Side-chain replacements in a minibinder against a DUF1840 protein

The target was a DUF1840 domain-containing protein from Legionellaceae.

Target sequence: MITFSCDAYENISYFNDVAKSLLSLMGHSGAVPGALTAEEVSEALSNLQQGLGRDKTNSAQKDTDDEEPQISLRKRAVPLISMLEAAVKKKCDVMWS

Starting binder sequence: SNQNNLSPATRRTARRIRRILRLLSPRIKELQREVRRNGGSPAVLAEIDYQKRTHAKLAAKLAALLQ

A model of the two together, with the target as the first chain:
């Protein structure tokens, strides 16, 4: 379990492989523990959204069954996207461990 | 003494920063020991540099909060 935290949002925990995939999409090395300073958060958010959105061909066509692994990662990322958006707005650092 | 004068929100931020700094310091030392034993690949040297920069930025932020 890797837990993300910032002053602007409640903590979010992911399984290690999910967290590392999200960190990779953010353009980060995947080092744990780690941090984004407030100045770095905007670029990380943009990278994450681009990485998740580039294959957004069928996200609106969800069935209740048999979701693709990439669609599942996009759904799992929603809370982290909200945290990063709040951190950009409030100029907060984001940290994980 | 100056920690008792901080707002609750500022105190929470300082505690979070201190926790991460306490985790980063031993991680950096571990990576530096690995370099001394086995040599430093470019990836390991870049990770050390990144972690040191992150530590320095957070330490500076903590110091600013406590002023």
């Amino acid at each position: 379990m890797i837990t993300f935290s910032c002053d602007a949002y409640e903590n979010i925990s992911y399984f290690n492989d999910v967290a590392k995939s999200l960190l990779s999409l953010m353009g980060h090395s995947g080092a744990v523990p780690g941090a984004l300073t407030a100045e770095e958060v905007s670029e990380a958010l943009s990278n994450l959204q681009q990485g998740l959105g580039r294959d957004k061909t069928n996200s609106a066509q969800k069935d209740t069954d048999d979701e693709e692994p990439q669609i599942s990662l996009r759904k799992r990322a929603v809370p982290l996207i909200s945290m990063l958006e709040a951190a950009v707005k409030k100029k907060c650092d984001v940290m994980w461990s | 003494s100056n920690q008792n004068n901080l707002s609750p929100a500022t105190r929470r931020t300082a505690r979070r920063i201190r926790r991460i700094l306490r985790l980063l310091s031993p991680r950096i030392k571990e990576l530096q020991r690995e370099v001394r034993r086995n040599g430093g690949s470019p990836a390991v040297l870049a990770e050390i540099d990144y972690q040191k920069r992150t530590h320095a930025k957070l330490a500076a932020k903590l110091a600013a909060l406590l002023q």

None of these binders was made or assayed, so every structure and every effect on binding is a computed prediction.

The first variant changed leucine 58 to lysine in the binder's second helix, where the leucine grazed the target's Ala35 and Asp93. The modelled interaction became weaker, and the starting design remained the running best. The variant could not be placed reliably on the target, but a long, charged side chain may have been costly to bury beside Ala35.

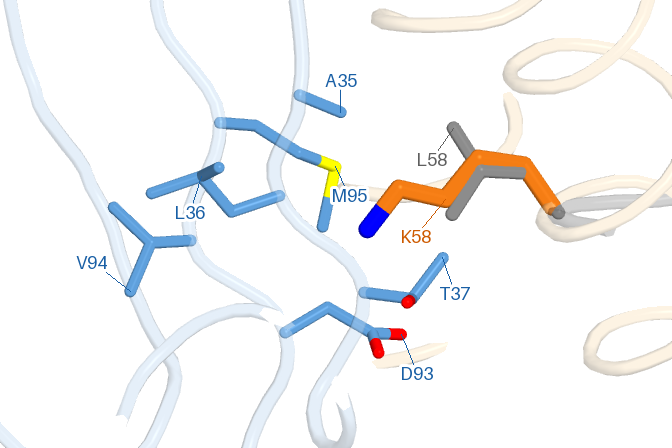
Leucine 58 to lysine, overlaid on the earlier pose, with the old side chain in gray, the new one in orange and target residues including Ala35, Asp93 and Met95 in blue. In every panel, a dashed line is a polar contact in that particular model; only those that persist from model to model count as bonds in the text.

Lys61, a turn farther along that helix, lay against the target's Asp93 and formed a salt bridge with it. Changing lysine 61 to isoleucine weakened the modelled interaction, and the lysine stayed. No dependable bound structure emerged. Isoleucine cannot pair with a carboxylate, so loss of the salt bridge was the likely cause.

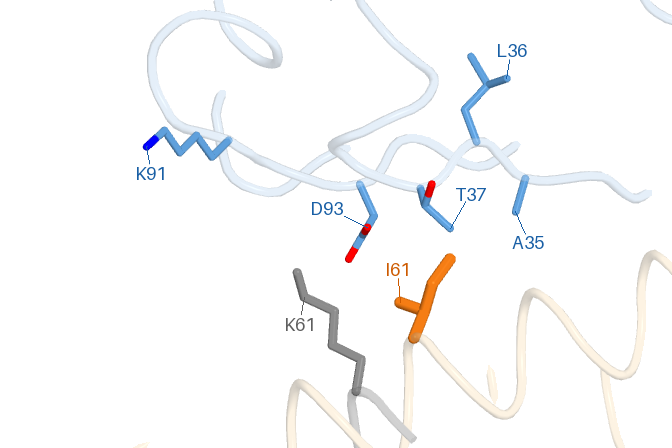
Lysine 61 to isoleucine, with the target's Thr37, Lys91 and Asp93.

The next replacement, threonine 54 to tyrosine, altered a second-helix residue that rested on the target's Ala35. It gave a weaker modelled interaction and was dropped. The binder's placement became uncertain, perhaps because an aromatic ring needed more room than the small threonine had occupied.

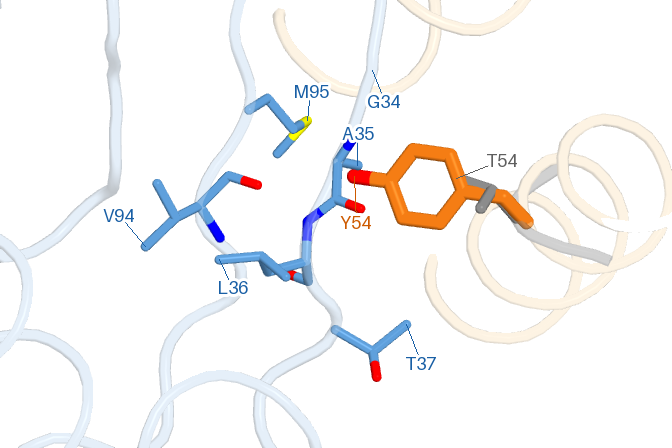
Threonine 54 to tyrosine, overlaid on the earlier pose beside the target's Gly34, Ala35 and Met95.

Another variant changed lysine 61 to glutamine, putting a neutral amide in place of the charge that paired with the target's Asp93. The modelled interaction was weaker than that of the running best, which was retained. Although no trustworthy complex was available to inspect, the result suggested that hydrogen-bonding ability could not stand in for a positive charge.

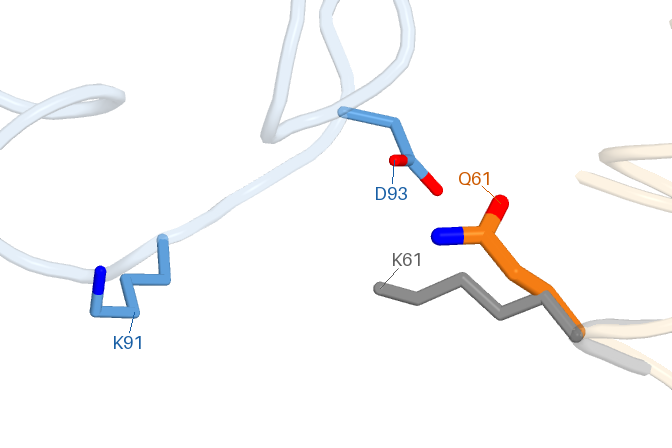
Lysine 61 to glutamine, overlaid on the earlier pose near the target's Lys91 and Asp93.

In the binder's first helix, Arg27 only brushed the target's Val32. Changing arginine 27 to glutamate left the modelled interaction about the same, and arginine was kept. The glutamate settled against the target's Pro33. Tolerance of a full charge reversal implied that charge mattered little beside this nonpolar stretch of loop.

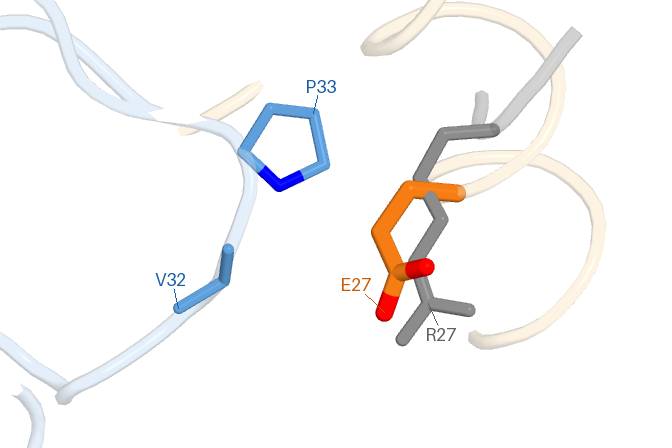
Arginine 27 to glutamate, with the target's Val32 and Pro33.

Glu47, in the binder's second helix, leaned on Ala31 in the same target loop. With the change of glutamate 47 to phenylalanine, the modelled interaction grew weaker, so the running best stood. The variant had no well-defined bound arrangement. A large hydrophobic ring may have been a poor substitute for a polar side chain here.

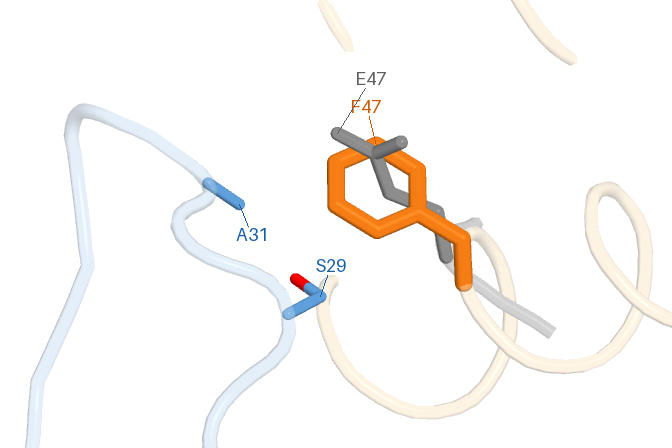
Glutamate 47 to phenylalanine, with the target's Ser29 and Ala31.

The replacement of asparagine 5 to serine fell in a binder loop, at a position with no lasting target contact. The modelled interaction was essentially unchanged, and the replacement was not adopted. Serine also stayed free of the target. Elsewhere the binder's Tyr50 gained contact with the target's Ala31, to no evident benefit.

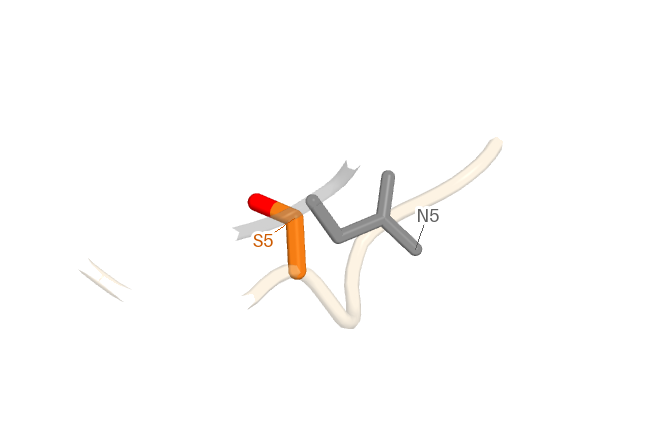
Asparagine 5 to serine, with no target residue near enough to be drawn.

Arg53 sat in the binder's second helix without steadily touching the target. Changing arginine 53 to lysine made no appreciable difference to the modelled interaction, and arginine remained. The lysine found no partner either, as might be expected of an exchange that preserved charge outside the contact surface.

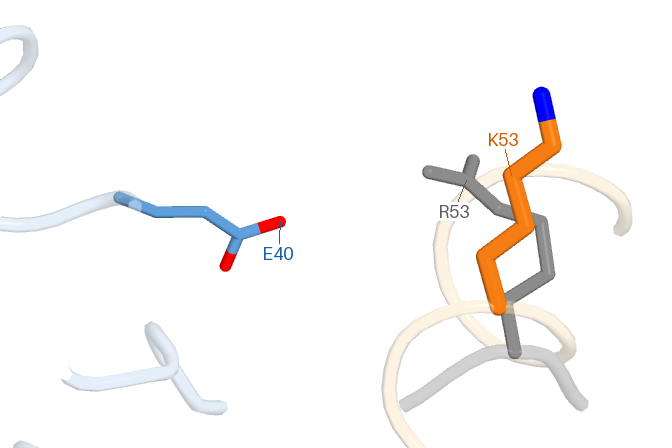
Arginine 53 to lysine, with the target's Glu40.

The following variant changed lysine 61 to arginine at the salt bridge with the target's Asp93. The modelled interaction held about level, leaving lysine in the running best. Arginine reproduced both the packing and the salt bridge. Set beside isoleucine and glutamine, it pointed to positive charge as the property that mattered.

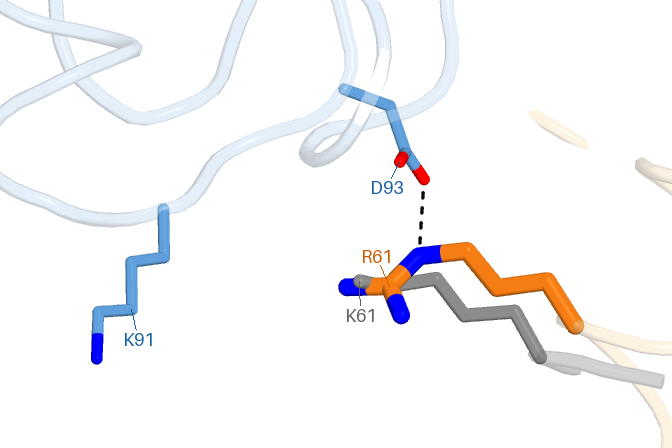
Lysine 61 to arginine, with the target's Lys91 and Asp93.

Ile20, in the binder's first helix, rested against Met95 on a target strand. When isoleucine 20 was changed to phenylalanine, the modelled interaction became much stronger, and this variant became the running best. The ring kept the contact with Met95 and also reached the target's Pro33, Gly34 and Ala35. Glycine and alanine leave the backbone accessible, and a flat ring probably covered this surface better than branched isoleucine could.

Other binder residues adjusted as well. Tyr50 gained packing with the target's Ala31 and Gly34, and Lys61 with its Thr37, while Leu23 and Thr54 lost their packing with the target's Pro33 and Ala35, respectively.

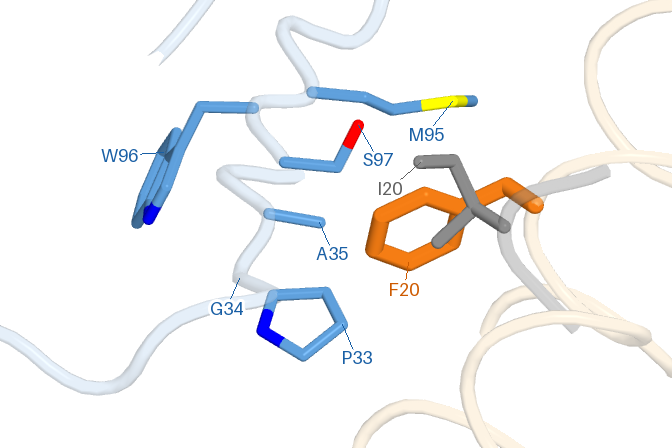
Isoleucine 20 to phenylalanine, with the target's Pro33, Gly34, Ala35 and Met95.

With Phe20 carried forward, the next variant changed glutamate 47 to methionine, at the contact with the target's Ala31. A weaker modelled interaction resulted, and glutamate was retained. Methionine still touched Ala31, but the binder's Tyr50 lost its packing against the target's Gly34. Both hydrophobic replacements thus hinted at a preference for a polar or acidic residue, although the glutamate had no salt bridge to account for it.

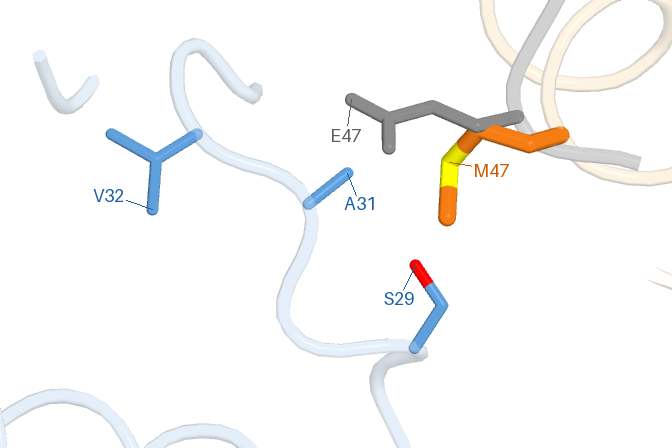
Glutamate 47 to methionine, with the target's Ser29, Ala31 and Val32.

Changing phenylalanine 20 to tryptophan enlarged the ring that spanned the target's Pro33, Gly34, Ala35 and Met95. The modelled interaction became far weaker, and phenylalanine stayed. Tryptophan lay along the target's Met95, Trp96 and Ser97, and the binder's Lys61 lost contact with the target's Thr37. The fused rings may have been too bulky to let the rest of the binder seat properly.

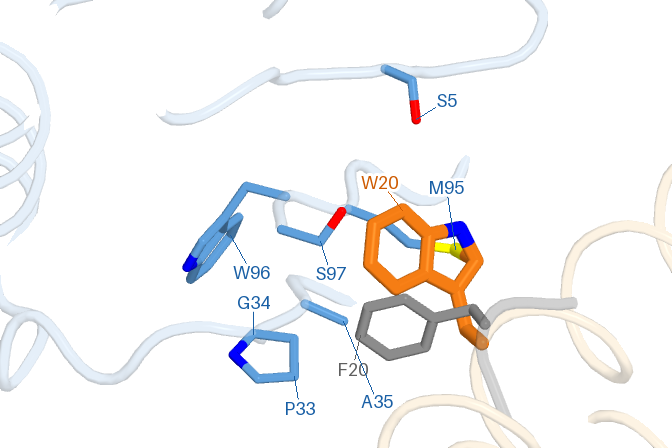
Phenylalanine 20 to tryptophan, with the target's Pro33 to Ala35 and Met95 to Ser97.

In the running best, Lys61 now lay against the target's Thr37 and Asp93 and formed salt bridges with Glu39 and Asp93. The change of lysine 61 to alanine weakened the modelled interaction greatly and was discarded. Alanine made no persistent contact, presumably because it had neither the reach nor the charge to engage this acidic site.

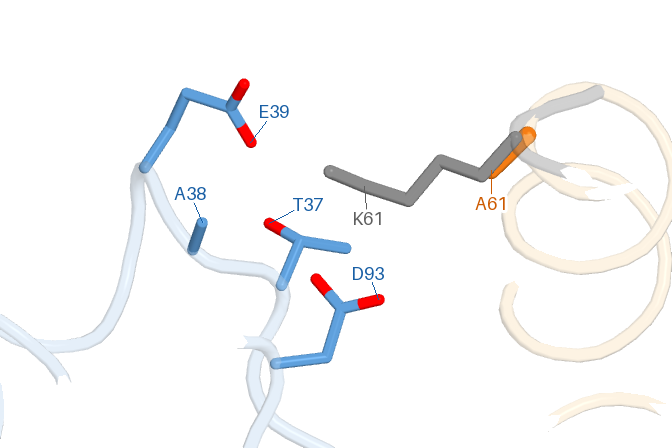
Lysine 61 to alanine, with the target's Thr37, Glu39 and Asp93.

A further variant changed lysine 61 to leucine, facing the same Thr37, Glu39 and Asp93 of the target. Here too the modelled interaction was far weaker, and lysine was kept. Leucine only skimmed Asp93, and the binder's Arg16 lost its hydrogen bond to the target's Ser5 and its packing with Cys6. Hydrophobic bulk apparently could not make up for the salt bridges.

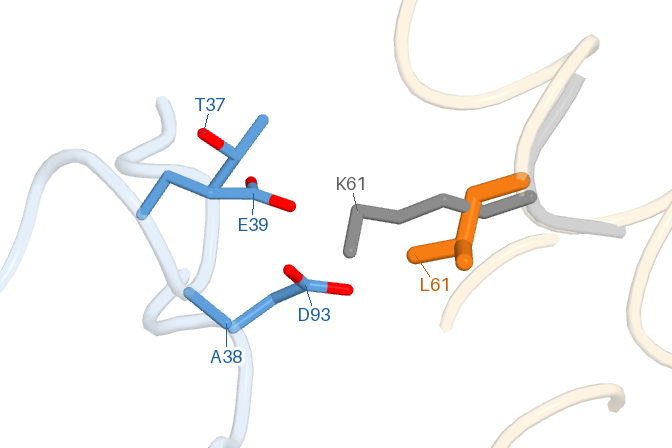
Lysine 61 to leucine, with the target's Thr37, Glu39 and Asp93.

Pro26 lay within the binder's first helix and had no regular contact with the target. Changing proline 26 to arginine strengthened the modelled interaction, and Arg26 joined the running best. The arginine made no steady contact itself, but the binder's Phe20 gained the target's Trp96 and released Ala35. The benefit was probably indirect: proline lacks the backbone amide hydrogen that a helix uses, so replacing it may have steadied the helix carrying Phe20.

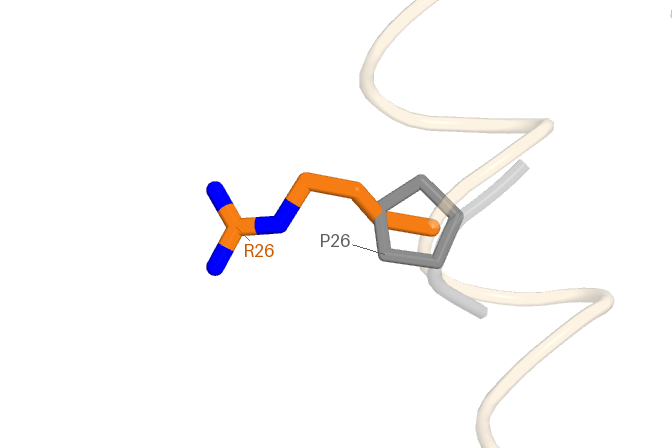
Proline 26 to arginine, with no target residue near enough to be drawn.

The replacement of isoleucine 17 to valine shortened a first-helix side chain that lightly touched the target's Met95. The modelled interaction stayed much as it was, and isoleucine was retained. Valine had no sustained contact, which suggested that the original touch had contributed little.

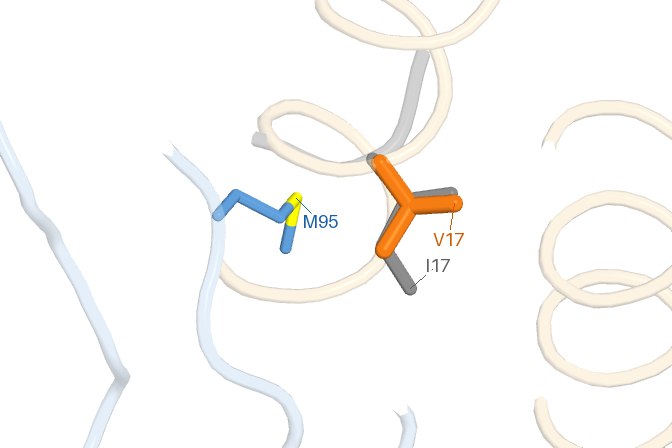
Isoleucine 17 to valine, with the target's Met95.

Leu24, a turn beyond Phe20 in the binder, sat against the target's Pro33. On changing leucine 24 to phenylalanine, the modelled interaction grew stronger, and the variant became the running best. Phe24 covered both Pro33 and Gly34, while Phe20 gave up those residues and gained the target's Ser97. The rings appeared to divide the surface usefully, with one over the proline and glycine and the other along the strand bearing Met95.

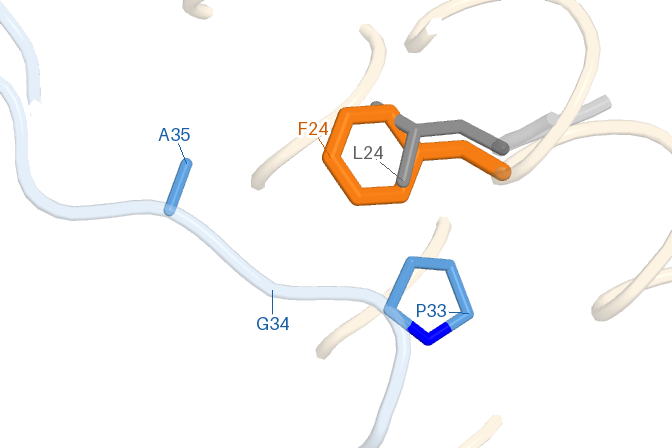
Leucine 24 to phenylalanine, with the target's Pro33, Gly34 and Ala35.

Changing phenylalanine 20 to tyrosine added a hydroxyl to the ring now lying on the target's Met95, Trp96 and Ser97. The strength of the modelled interaction scarcely moved, and phenylalanine remained. Tyrosine kept those contacts and also touched the target's Ser5, while the binder's Arg16 lost its packing with the target's Cys6. A single aromatic ring seemed to suit the site with or without the hydroxyl.

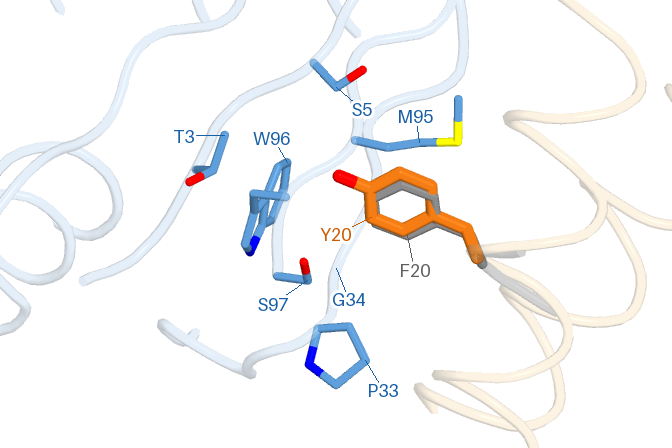
Phenylalanine 20 to tyrosine, with the target's Ser5, Met95, Trp96 and Ser97.

The binder's Leu58 had by now come to rest against the target's Met95. Changing leucine 58 to alanine produced a comparable modelled interaction, and the running best was unchanged. Alanine made no stable contact, the binder's Arg16 came away from Met95, and its Lys57 and Lys61 lost packing with the target's Thr37. The contacts did not explain why these losses cost so little, but leucine's bulk appeared dispensable.

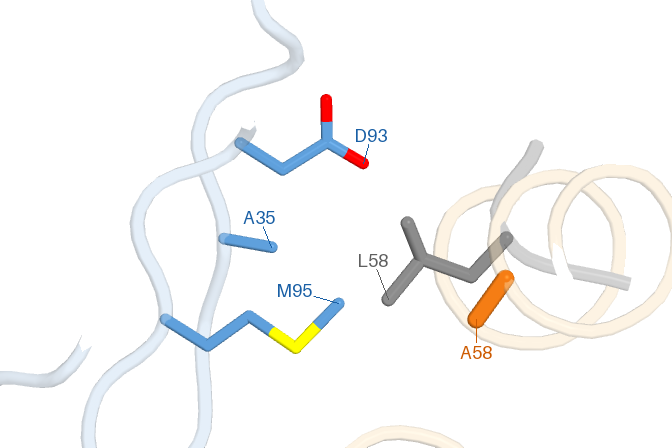
Leucine 58 to alanine, with the target's Ala35, Asp93 and Met95.

The best design overall combined isoleucine 20 to phenylalanine, proline 26 to arginine and leucine 24 to phenylalanine. Its modelled interaction was much stronger than that of the starting design, and its interface was predicted with confidence.

Final binder sequence: SNQNNLSPATRRTARRIRRFLRLFSRRIKELQREVRRNGGSPAVLAEIDYQKRTHAKLAAKLAALLQ

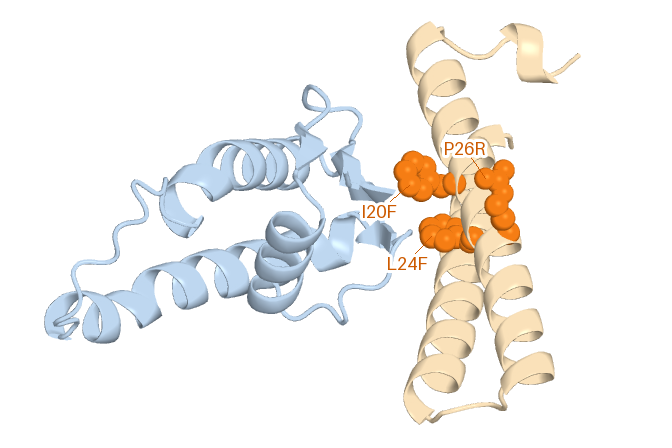
The whole final complex, with the target in pale blue, the binder in pale orange and the side chains that differ from the start as orange spheres.

Against this target, the predictions favored aromatic packing from the binder's first helix and charge pairing from its second. Position 20 did best with phenylalanine or tyrosine along the target's Met95 to Ser97, and position 24 with phenylalanine over Pro33 and Gly34. Position 61 called for a long, positively charged side chain near the target's Asp93 and Glu39, with arginine matching lysine where they were compared. Glutamate was preferred at position 47, and arginine over proline at position 26, probably for the sake of the helix.

Several binder residues supported the predicted interface but were never varied, so their preferences remained untested. Thr13 hydrogen-bonded to the target's Asp7, and Arg16 formed a salt bridge with it. Tyr50 hydrogen-bonded to the target's His28 and the backbone of Ala35, Gln51 bonded to the backbone of Pro33, and Lys57 paired with the target's Glu40.

The replacements tried at binder positions 5, 17, 27 and 53 made little difference, as did alanine at 58. The predictions disfavored lysine at 58, tyrosine at 54, hydrophobic residues at 47, tryptophan at 20 and every uncharged residue tried at 61.